# Remodeling a helical minibinder against an NTF2-family protein

## The starting design

The target is a nuclear transport factor 2 family protein from Diaphorobacter, possibly one domain of it.

Target sequence: MKRATTRAALLAGSPDEVEAAFYEALHTADLERLMACWADDDDVFCVHPGGGARVVGVQAIRELFASMLERGGLNVQPGEVVRMQSHGSAVHSVIEHVVVNLPDGPREALVHATNVYLKQPQGWRIVAHHASAAAAGERGAAPPRAHVLH

The binder is a minibinder of 77 residues built from helices.

Starting binder sequence: DKITREEVKRLIREAIEMLKEQGEDEEAIEIFRRFMEELLNDPDLSPEDIVAFLVIYLQYPKDYYYQEKKLEERRRQ

Co-folded model of the target and the binder:
């Protein structure tokens, strides 16, 4: 029996709604709902905060998420969001709060994510997710290159 | 209030024990251990940076393993 996840993703009429569905699907380990957030395209891409290679194409991204969600959902909560939007595109800079429980208590990391959305005939869809650890991202990639927008 | 590298080493040991208790694959645990050792040896990373990677990797236990396998595939091509 199918879950209500596909229905929720089909109702995503704004970048904010797609984004909420994306993070909720991560939390609930709902692969089908998660993939419904993505454009069905060979050129979408994902960079996850482990510092690995860029994953390109919706099928490769499905394989990555399937592996990551194998043991259950991810404790990742979106916090502060900076939004840039035009008629058919949107870019969100999201601070993600990642929490794990260690024997001596919870530990939190901040992850900077850039999520890119395009408006498609069936609604808004993710076309890129680029995330890095805040500490690593702030040292290596973000400040100089992020400030050069032309 | 800054965490030390010795405290980070302790957290890594605890994380490894947690992964073992959760039944994580031994190969994946060894890949995790090796990656954390690389971070400990990186002079540009603070203890706080290493803890952030620790937390991220515990949340995404297969991400590092998947990326290693993709790099191996690219080297063969």
């Amino acid at each position: 029996m199918k879950r209500a996840t596909t229905r929720a993703a089909l109702l995503a009429g704004s970048p904010d709604e797609v984004e909420a569905a994306f993070y909720e699907a991560l939390h609930t380990a709902d692969l089908e709902r998660l993939m419904a957030c993505w454009a069905d395209d060979d050129d979408v891409f994902c960079v996850h905060p482990g510092g690995g290679a860029r994953v390109v194409g919706v099928q490769a991204i499905r394989e990555l998420f399937a592996s990551m969600l194998e043991r259950g959902g991810l404790n990742v909560q979106p916090g502060e969001v900076v939004r840039m939007q035009s008629h058919g595109s949107a870019v969100h800079s999201v601070i993600e709060h990642v929490v794990v429980n260690l024997p001596d208590g919870p530990r939190e990391a901040l992850v900077h994510a850039t999520n890119v959305y395009l408006k498609q005939p069936q609604g808004w869809r993710i076309v890129a997710h680029h995330a890095s650890a805040a500490a690593a991202g702030e040292r290596g990639a973000a400040p100089p290159r992020a400030h050069v927008l032309h | 209030d800054k965490i030390t590298r010795e405290e980070v080493k302790r957290l890594i040991r605890e994380a490894i024990e947690m992964l073992k208790e959760q039944g994580e694959d031994e190969e994946a645990i060894e890949i995790f251990r090796r990656f954390m050792e690389e971070l400990l040896n990186d002079p540009d990373l603070s203890p706080e940076d290493i803890v952030a990677f620790l937390v991220i990797y515990l949340q995404y236990p297969k991400d590092y393993y998947y990326q290693e396998k993709k790099l191996e595939e690219r080297r063969r091509q």

Every structure and every effect on binding described here was inferred by computation, and none was observed in an experiment.

In the modelled complex, two binder helices carried most of the interface. On helix 1, R10 formed a salt bridge with target D104 while sitting near the like-charged R107. L11 lay against R107, E14 sat near D104, and M18 covered L102. The backbones of Q22 and G23 hydrogen-bonded to R71. On helix 3, V55 and L58 met a nonpolar strand surface that includes V98 and V100, I56 reached P49, V111 and A133, and F53 also touched A133. Q59 lay against L74, N75 and V98 and hydrogen-bonded to the backbone of N75. Beyond this helix, Y60 and K62 met a target loop and the helix beside it, and Y66 and Q67 contacted L64 and the G52–A53 stretch.

Each design below was made from the running best at that point, beginning with this one.

## Q22M and F53W

This design combined Q to M at position 22 with F to W at position 53. The pair was computed to be neutral, and the running best was kept. M22 preserved the hydrogen bond to target R71, as expected of a contact made by the binder's backbone. W53 still lay against A133 and added G50 and E138. The larger aromatic ring probably did the same job as the old one.

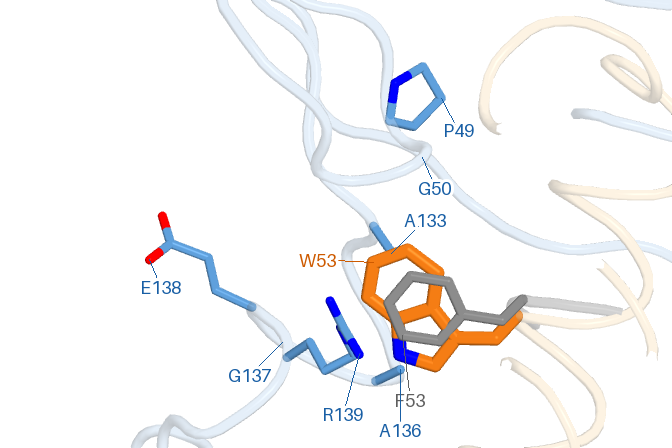
Close-up of F to W at binder position 53, with the old side chain in gray, the new one in orange and target residues including G50, A133 and E138 in blue. Only one of the repeated predictions is pictured each time, with dashes for its possible hydrogen bonds; some don't hold up in repeat predictions, and the text doesn't count them.

## F53W and D63Q

Here F to W at position 53 was paired with D to Q at position 63. No real change was expected, so the mutations were not carried forward. W53 again reached G50 as well as A133. In the loop after helix 3, D63 had only grazed H48, P49, G50, L64 and M68, and Q63 made similarly light contact with G51 and M68. Removing the negative charge probably mattered little because neither side chain was firmly engaged.

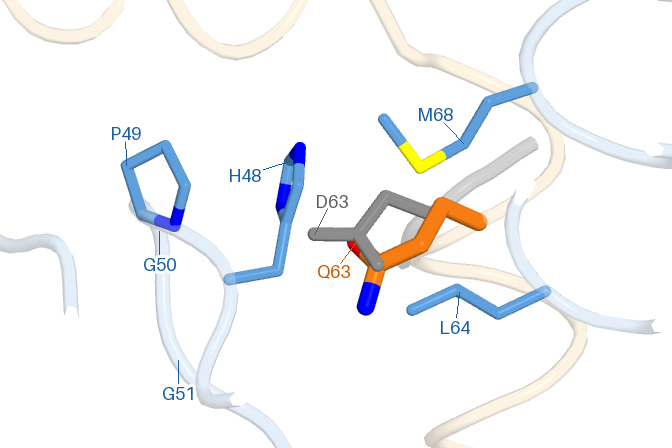
Close-up of D to Q at binder position 63, with target residues H48, P49, G50, G51, L64 and M68.

## L45M and D63E

L to M at position 45 and D to E at position 63 were made together. They were computed to be neutral, and the running best stood. Position 45, in a binder loop, had no lasting target contact with either residue. E63 kept the negative charge on a longer side chain and settled against H48, which Y60 now touched too, while K62 lost its contact with S67. These small exchanges may have balanced out.

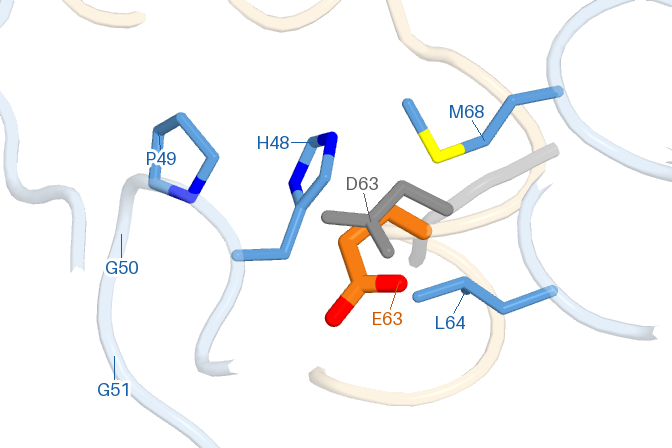
Close-up of D to E at binder position 63, with target residues including H48, P49 and M68.

## E14F, I56L and L58R

This design carried E to F at position 14, I to L at position 56 and L to R at position 58. Together they were computed to be strongly unfavorable, and none was kept. The model gave no trustworthy placement for the new side chains, so contacts cannot explain the result. Before the change, E14 sat near D104, I56 lay against P49, V111 and A133, and L58 covered V100. A charged arginine in place of leucine beside V100 is a plausible cause, but the three mutations were not separated.

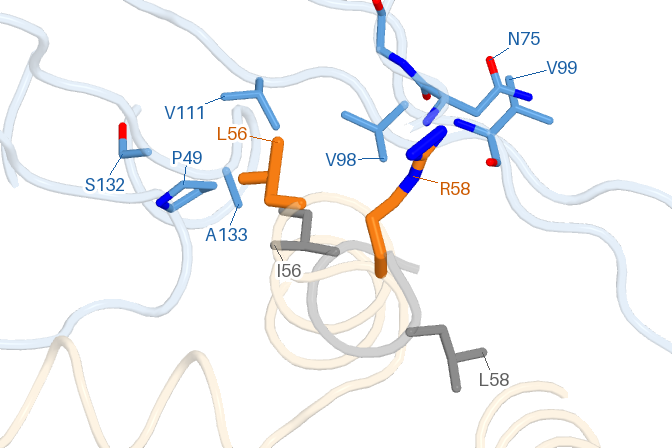
Close-up of I to L at position 56 and L to R at position 58, with the variant laid onto the earlier design's pose and target residues including P49, V98 and A133.

## E14M and Q67M

Both mutations introduced methionine, E to M at position 14 and Q to M at position 67. The pair was expected to help, and it became the running best. On helix 1, E14 had placed a negative charge near the target's negative D104; M14 instead lay against P103 and D104. On helix 4, Q67 gave up a hydrogen bond to the backbone of A53, and M67 touched G52 and A53 only lightly. Relief of like charge at position 14 is the likelier source of the gain, though the pair was not split.

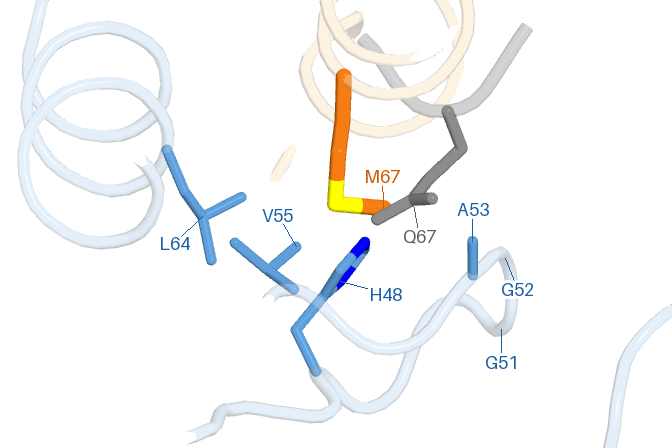
Close-up of Q to M at binder position 67, with target residues including G52, A53 and L64.

## E24R and D63Y

E to R at position 24 was tested with D to Y at position 63. The combination was computed to be neutral and was set aside. E24 had formed a salt bridge with target R71, and R24 put two positive charges close together. Y63, by contrast, lay against H48 and G50 and hydrogen-bonded to the backbone of G50, where D63 had held nothing steadily. The new loop contacts may have offset the lost charge pairing.

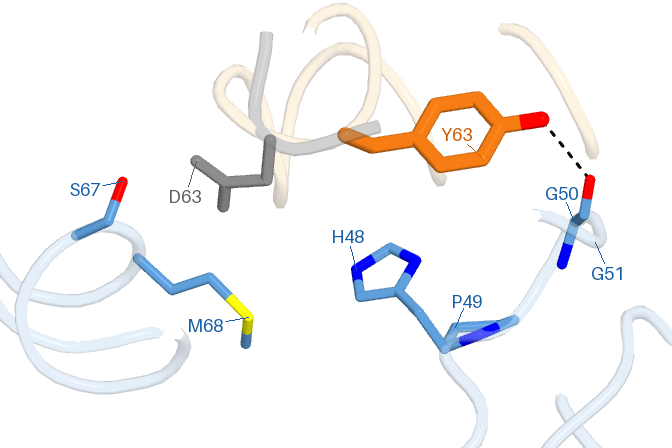
Close-up of D to Y at binder position 63, with target residues including H48, G50 and M68.

## L58Y and M67S

L to Y at position 58 came with M to S at position 67. Little change in binding was expected, and the running best remained in place. Y58 stayed against V100, and its backbone hydrogen-bonded to R71. S67 lost even the light contact M67 had made with G52 and A53. Nearby, L11 gained L102 and V55 gained V99, but Q59 lost L74 and Y60 lost P49. An aromatic residue appears compatible with the nonpolar surface at V100.

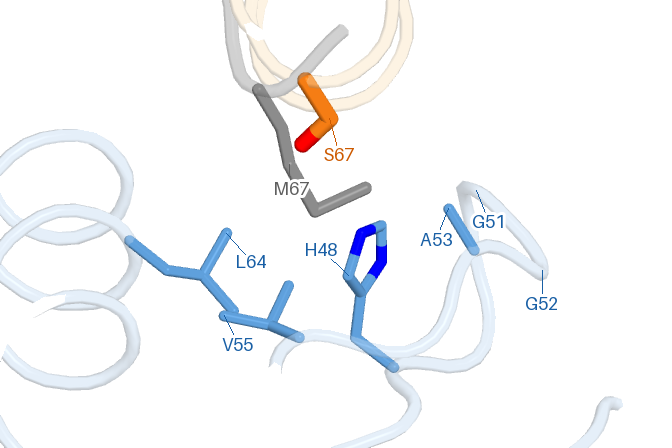
Close-up of M to S at binder position 67, with target residues including G52, A53 and V55.

## A52G and D63N

This design joined A to G at position 52 with D to N at position 63. It was computed to be neutral, so neither mutation was carried forward. A52, on helix 3, had grazed A109 and A135; G52 kept only A109. N63 brushed H48 and P49. The binder shifted slightly in the model, and the side chain of Q59 gained a hydrogen bond to the backbone of V99. With such light contacts at both mutated positions, a small effect is unsurprising.

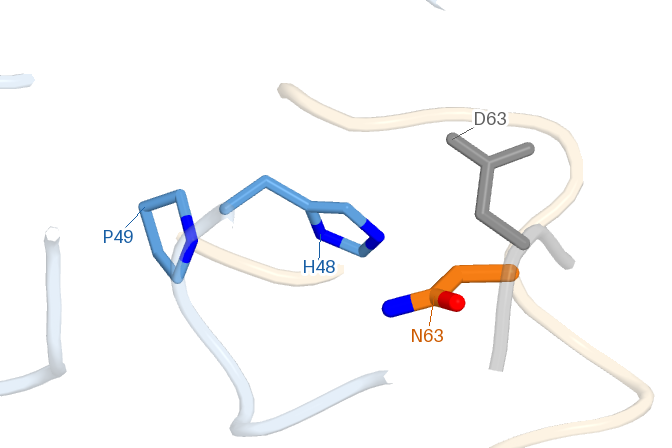
Close-up of D to N at binder position 63, with the old binder laid onto the new pose and target residues H48 and P49.

## E38D and D44S

E to D at position 38 and D to S at position 44 were introduced together. The result was expected to be neutral, and the running best was retained. E38, on helix 2, had only brushed P144, a contact the shorter D38 lost. At position 44, in a loop, both residues lightly touched R139. Losing a negative charge near that arginine apparently cost little, probably because the contact was slight to begin with.

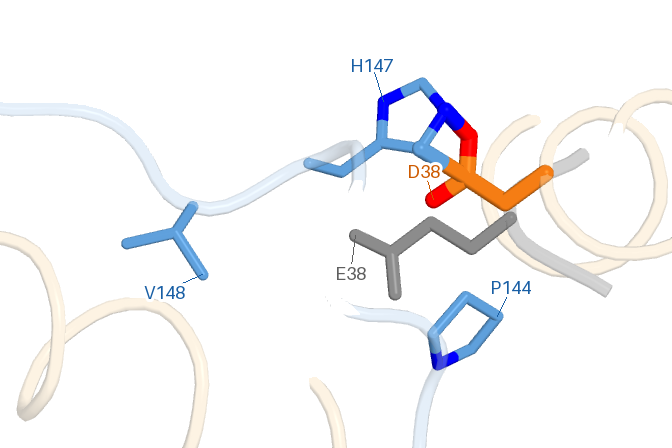
Close-up of E to D at binder position 38, with target residues P144, H147 and V148.

## Q59T and E68Q

Q to T at position 59 was combined with E to Q at position 68. The pair was computed to be favorable and became the running best. Contacts alone do not explain why. Q59 had lain against L74, N75, V98 and V100 and hydrogen-bonded to the backbone of N75; T59 kept only L74 and V98. E68, on helix 4, had touched L149, while Q68 held nothing steadily. The pose also shifted, and Y60 lost L74. A smaller, less polar side chain may suit the L74–V98 surface, but E68Q could have contributed.

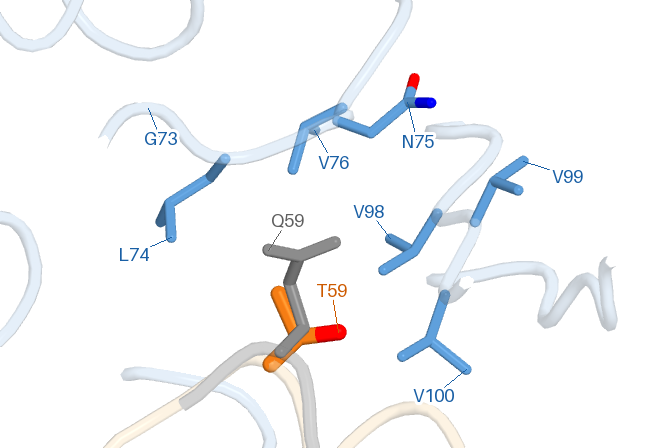
Close-up of Q to T at binder position 59, with target residues including L74, N75, V98 and V100.

## L11A, L45M and L58F

Three mutations were made here: L to A at position 11, L to M at position 45 and L to F at position 58. Together they were expected to help, and they were carried forward as the running best. F58 kept V100 and added L102, while A11 reduced the contact with R107 to a light touch. Position 45 still had no steady target contact. As the pose shifted, R10 settled against D104, M14 reached L102 and E17 met P103, while Y57 lost G50. The larger aromatic surface at 58 is a reasonable explanation, though not an isolated one.

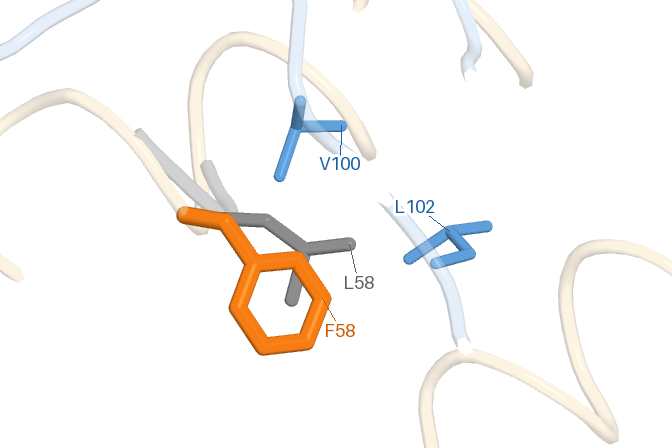
Close-up of L to F at binder position 58, with target residues V100 and L102.

## A52S and K62R

A to S at position 52 was paired with K to R at position 62. This was computed to be neutral, and the running best did not change. S52 grazed A109 just as A52 had. R62 kept the positive charge of lysine but came near the like-charged R71. V55 gained V99, and R10 was no longer close to R107. Both substitutions were modest in chemistry, which fits the flat result.

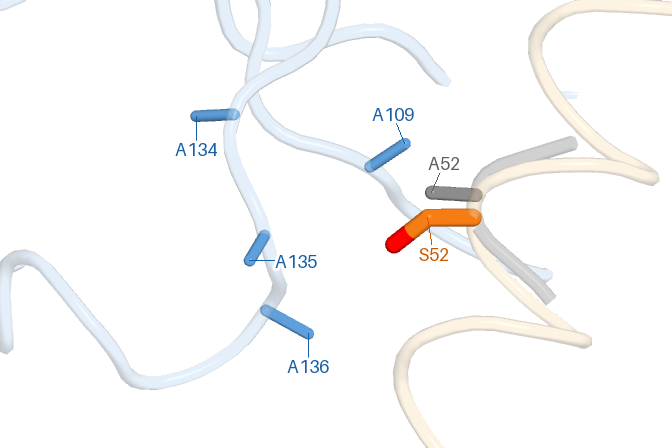
Close-up of A to S at binder position 52, with target residues A109, A134, A135 and A136.

## M18Q, A52S and D63Y

This design contained M to Q at position 18, A to S at position 52 and D to Y at position 63. It was computed to be unfavorable and was dropped. M18 had covered L102 and P103; Q18 instead hydrogen-bonded to the backbone of N101. Y63 gained H48, G52 and L64, plus a hydrogen bond to the backbone of A53, and S52 remained lightly engaged. The pose shifted, costing R10 its packing against D104 and M14 its contact with L102. Replacing a nonpolar side chain with a polar one beside L102 probably hurt, though the mutations came together.

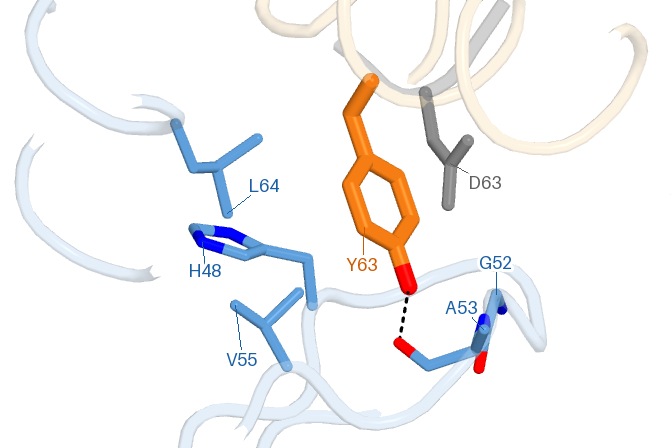
Close-up of D to Y at binder position 63, with the old binder laid onto the new pose and target residues including H48, G52 and L64.

## Y57G, K62R and D63Y

Y to G at position 57, K to R at position 62 and D to Y at position 63 were made as a set. The set was expected to hurt, and the running best was kept. This came despite new contacts: R62 formed a salt bridge with E70 and a hydrogen bond to S67, and Y63 met H48 and the G50–G52 stretch. R10, however, lost its salt bridge with D104 as the pose moved. Position 57 had no steady target contact before or after. Glycine tends to loosen helices, so Y57G may have weakened helix 3 itself, but the contacts cannot confirm this.

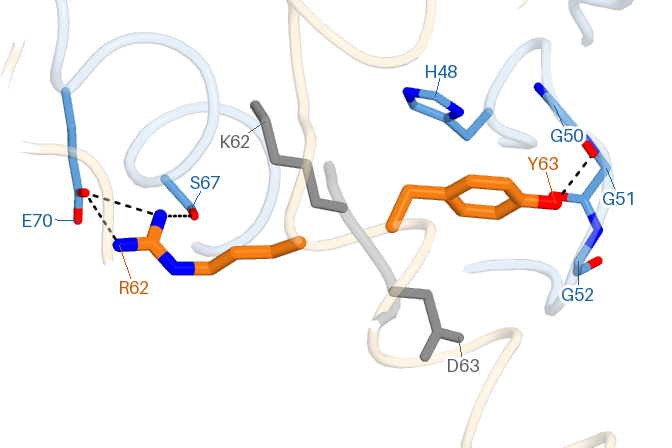
Close-up of D to Y at position 63 and K to R at position 62, with target residues including H48, S67 and E70.

## M18Q and D63Y

M to Q at position 18 and D to Y at position 63 appeared here without other mutations. The pair was computed to be strongly unfavorable and was not carried forward. Q18 kept P103 but lost L102. Y63 lay against P49 and G50, yet the shifted pose again cost R10 its salt bridge with D104. The loss of nonpolar cover at L102 is a likely contributor; the share due to Y63 remains unknown.

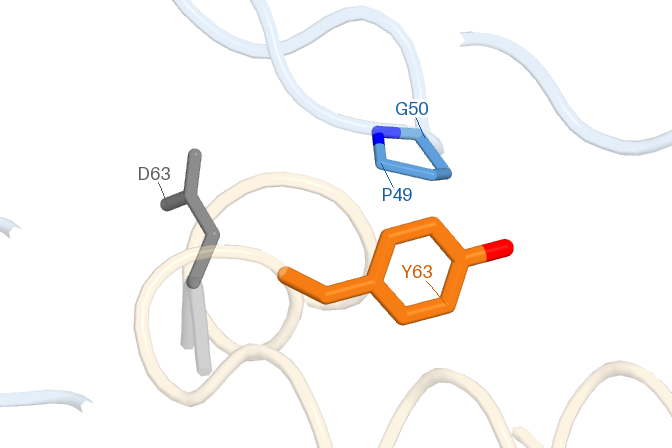
Close-up of D to Y at binder position 63, with the old binder laid onto the new pose and target residues P49 and G50.

## F35S, F58Y and Y66L

F to S at position 35, F to Y at position 58 and Y to L at position 66 were combined. The result was computed to be neutral, and the running best stayed. Y58 kept V100, lost L102, and gained packing and hydrogen bonds with R71. Position 35, on helix 2, touched no target residue steadily in either form, and L66 lost only a light contact with G51. R10 lost D104 here too, while E24 gained a salt bridge with R71. The new polar contacts at R71 may have compensated for what was lost.

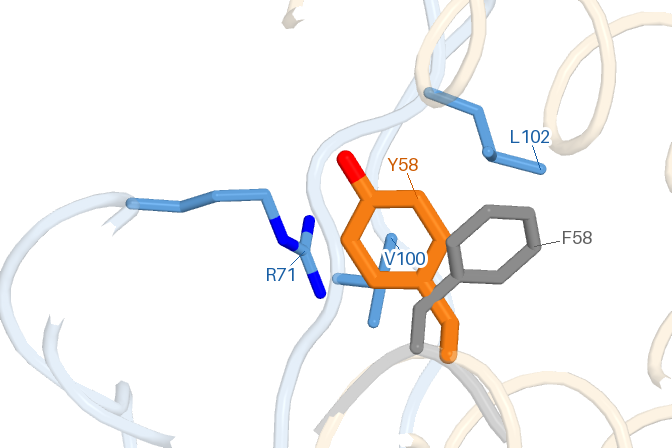
Close-up of F to Y at binder position 58, with target residues R71, V100 and L102.

## A11L and M18Q

A to L at position 11, restoring the starting residue, was joined with M to Q at position 18. The pair was expected to hurt and was rejected. L11 gained L102, P103 and D104, but Q18 only grazed P103, and R10 lost its salt bridge with D104. More nonpolar contact at position 11 evidently did not make up for the other changes. Losing the nonpolar side chain at 18 is again a plausible reason, although A11L may also have played a part.

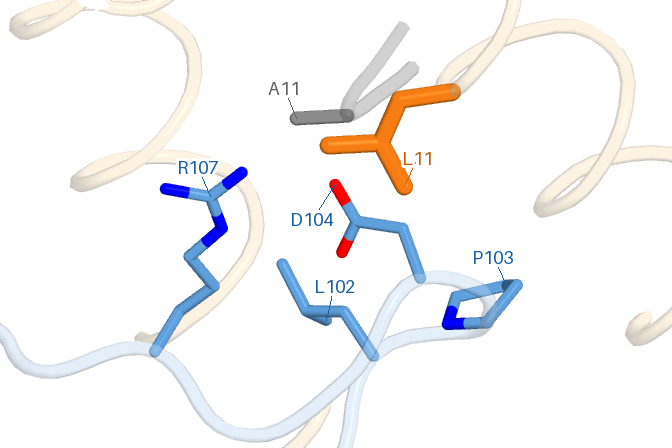
Close-up of A to L at binder position 11, with target residues L102, P103, D104 and R107.

## F35R and D63Y

The mutations were F to R at position 35 and D to Y at position 63. They were computed to be strongly unfavorable, and the running best was left unchanged. R35 had no steady target contact, just like F35. Y63 lay against L64, E24 gained a salt bridge with R71, and M67 reached V55. Against these gains, R10 lost its packing on D104 and E17 lost P103. The contacts do not account for so large a drop; replacing an aromatic residue with a charged one might have disturbed the binder itself.

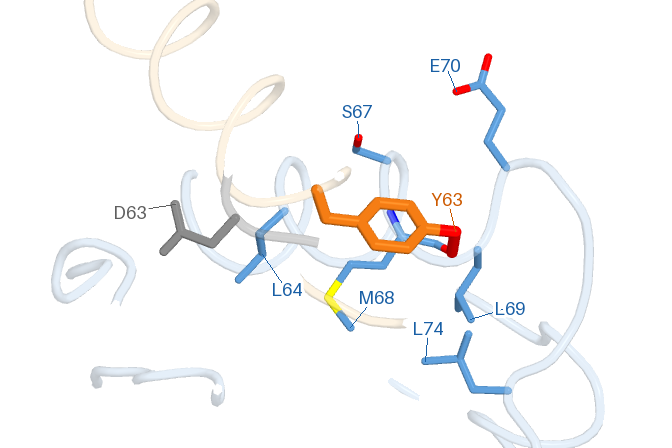
Close-up of D to Y at binder position 63, with the old binder laid onto the new pose and target residues including L64, M68 and L74.

## The best design overall

The best design overall was the one that introduced L11A, L45M and L58F on top of E14M, Q67M, Q59T and E68Q. It was computed to be far more favorable than the starting design, with a confidently modelled interface.

Final binder sequence: DKITREEVKRAIRMAIEMLKEQGEDEEAIEIFRRFMEELLNDPDMSPEDIVAFLVIYFTYPKDYYYMQKKLEERRRQ

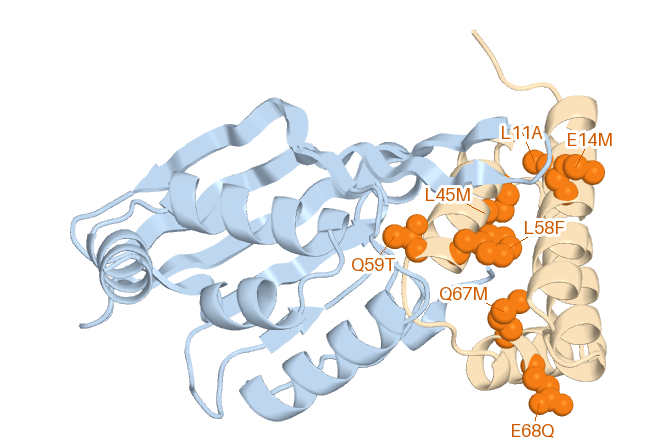
The whole final complex, with the target in pale blue, the binder in pale orange and the side chains that differ from the start as orange spheres.

## What this target wants from a binder

The predictions favor a largely nonpolar interface built on helices 1 and 3. On helix 1, methionines at positions 14 and 18 cover the target's L102 and P103. Glutamate at 14 put like charge beside D104, and every design with glutamine at 18 was computed to be unfavorable, though always alongside other mutations. R10 offers the positive charge that D104 can pair with, but losing that pairing did not always lower the prediction. Position 11 tolerates a small alanine.

On helix 3, V55 and I56 supply nonpolar contacts to the strands, and position 58 favors an aromatic residue against V100 and L102. Phenylalanine came with a predicted gain and tyrosine appeared tolerable, while arginine occurred only in a strongly unfavorable combination. Threonine at 59 fits beside L74 and V98, with the credit shared with E68Q. Y60 and P61 extend the contact to P49, L64 and M68.

Position 63 calls for caution. Glutamine, glutamate and asparagine looked neutral there, and tyrosine did too in an earlier background, but every later combination containing tyrosine was computed to be unfavorable, even when it added contacts. More contacts did not reliably mean a better prediction. Residues away from the target also deserve care: serine at 35 was tolerated within a neutral set, whereas arginine there appeared in a strongly unfavorable pair. The safest course the predictions suggest is to keep the nonpolar cover over V100, L102 and P103, avoid negative charge beside D104, and treat glycine within helix 3 with suspicion.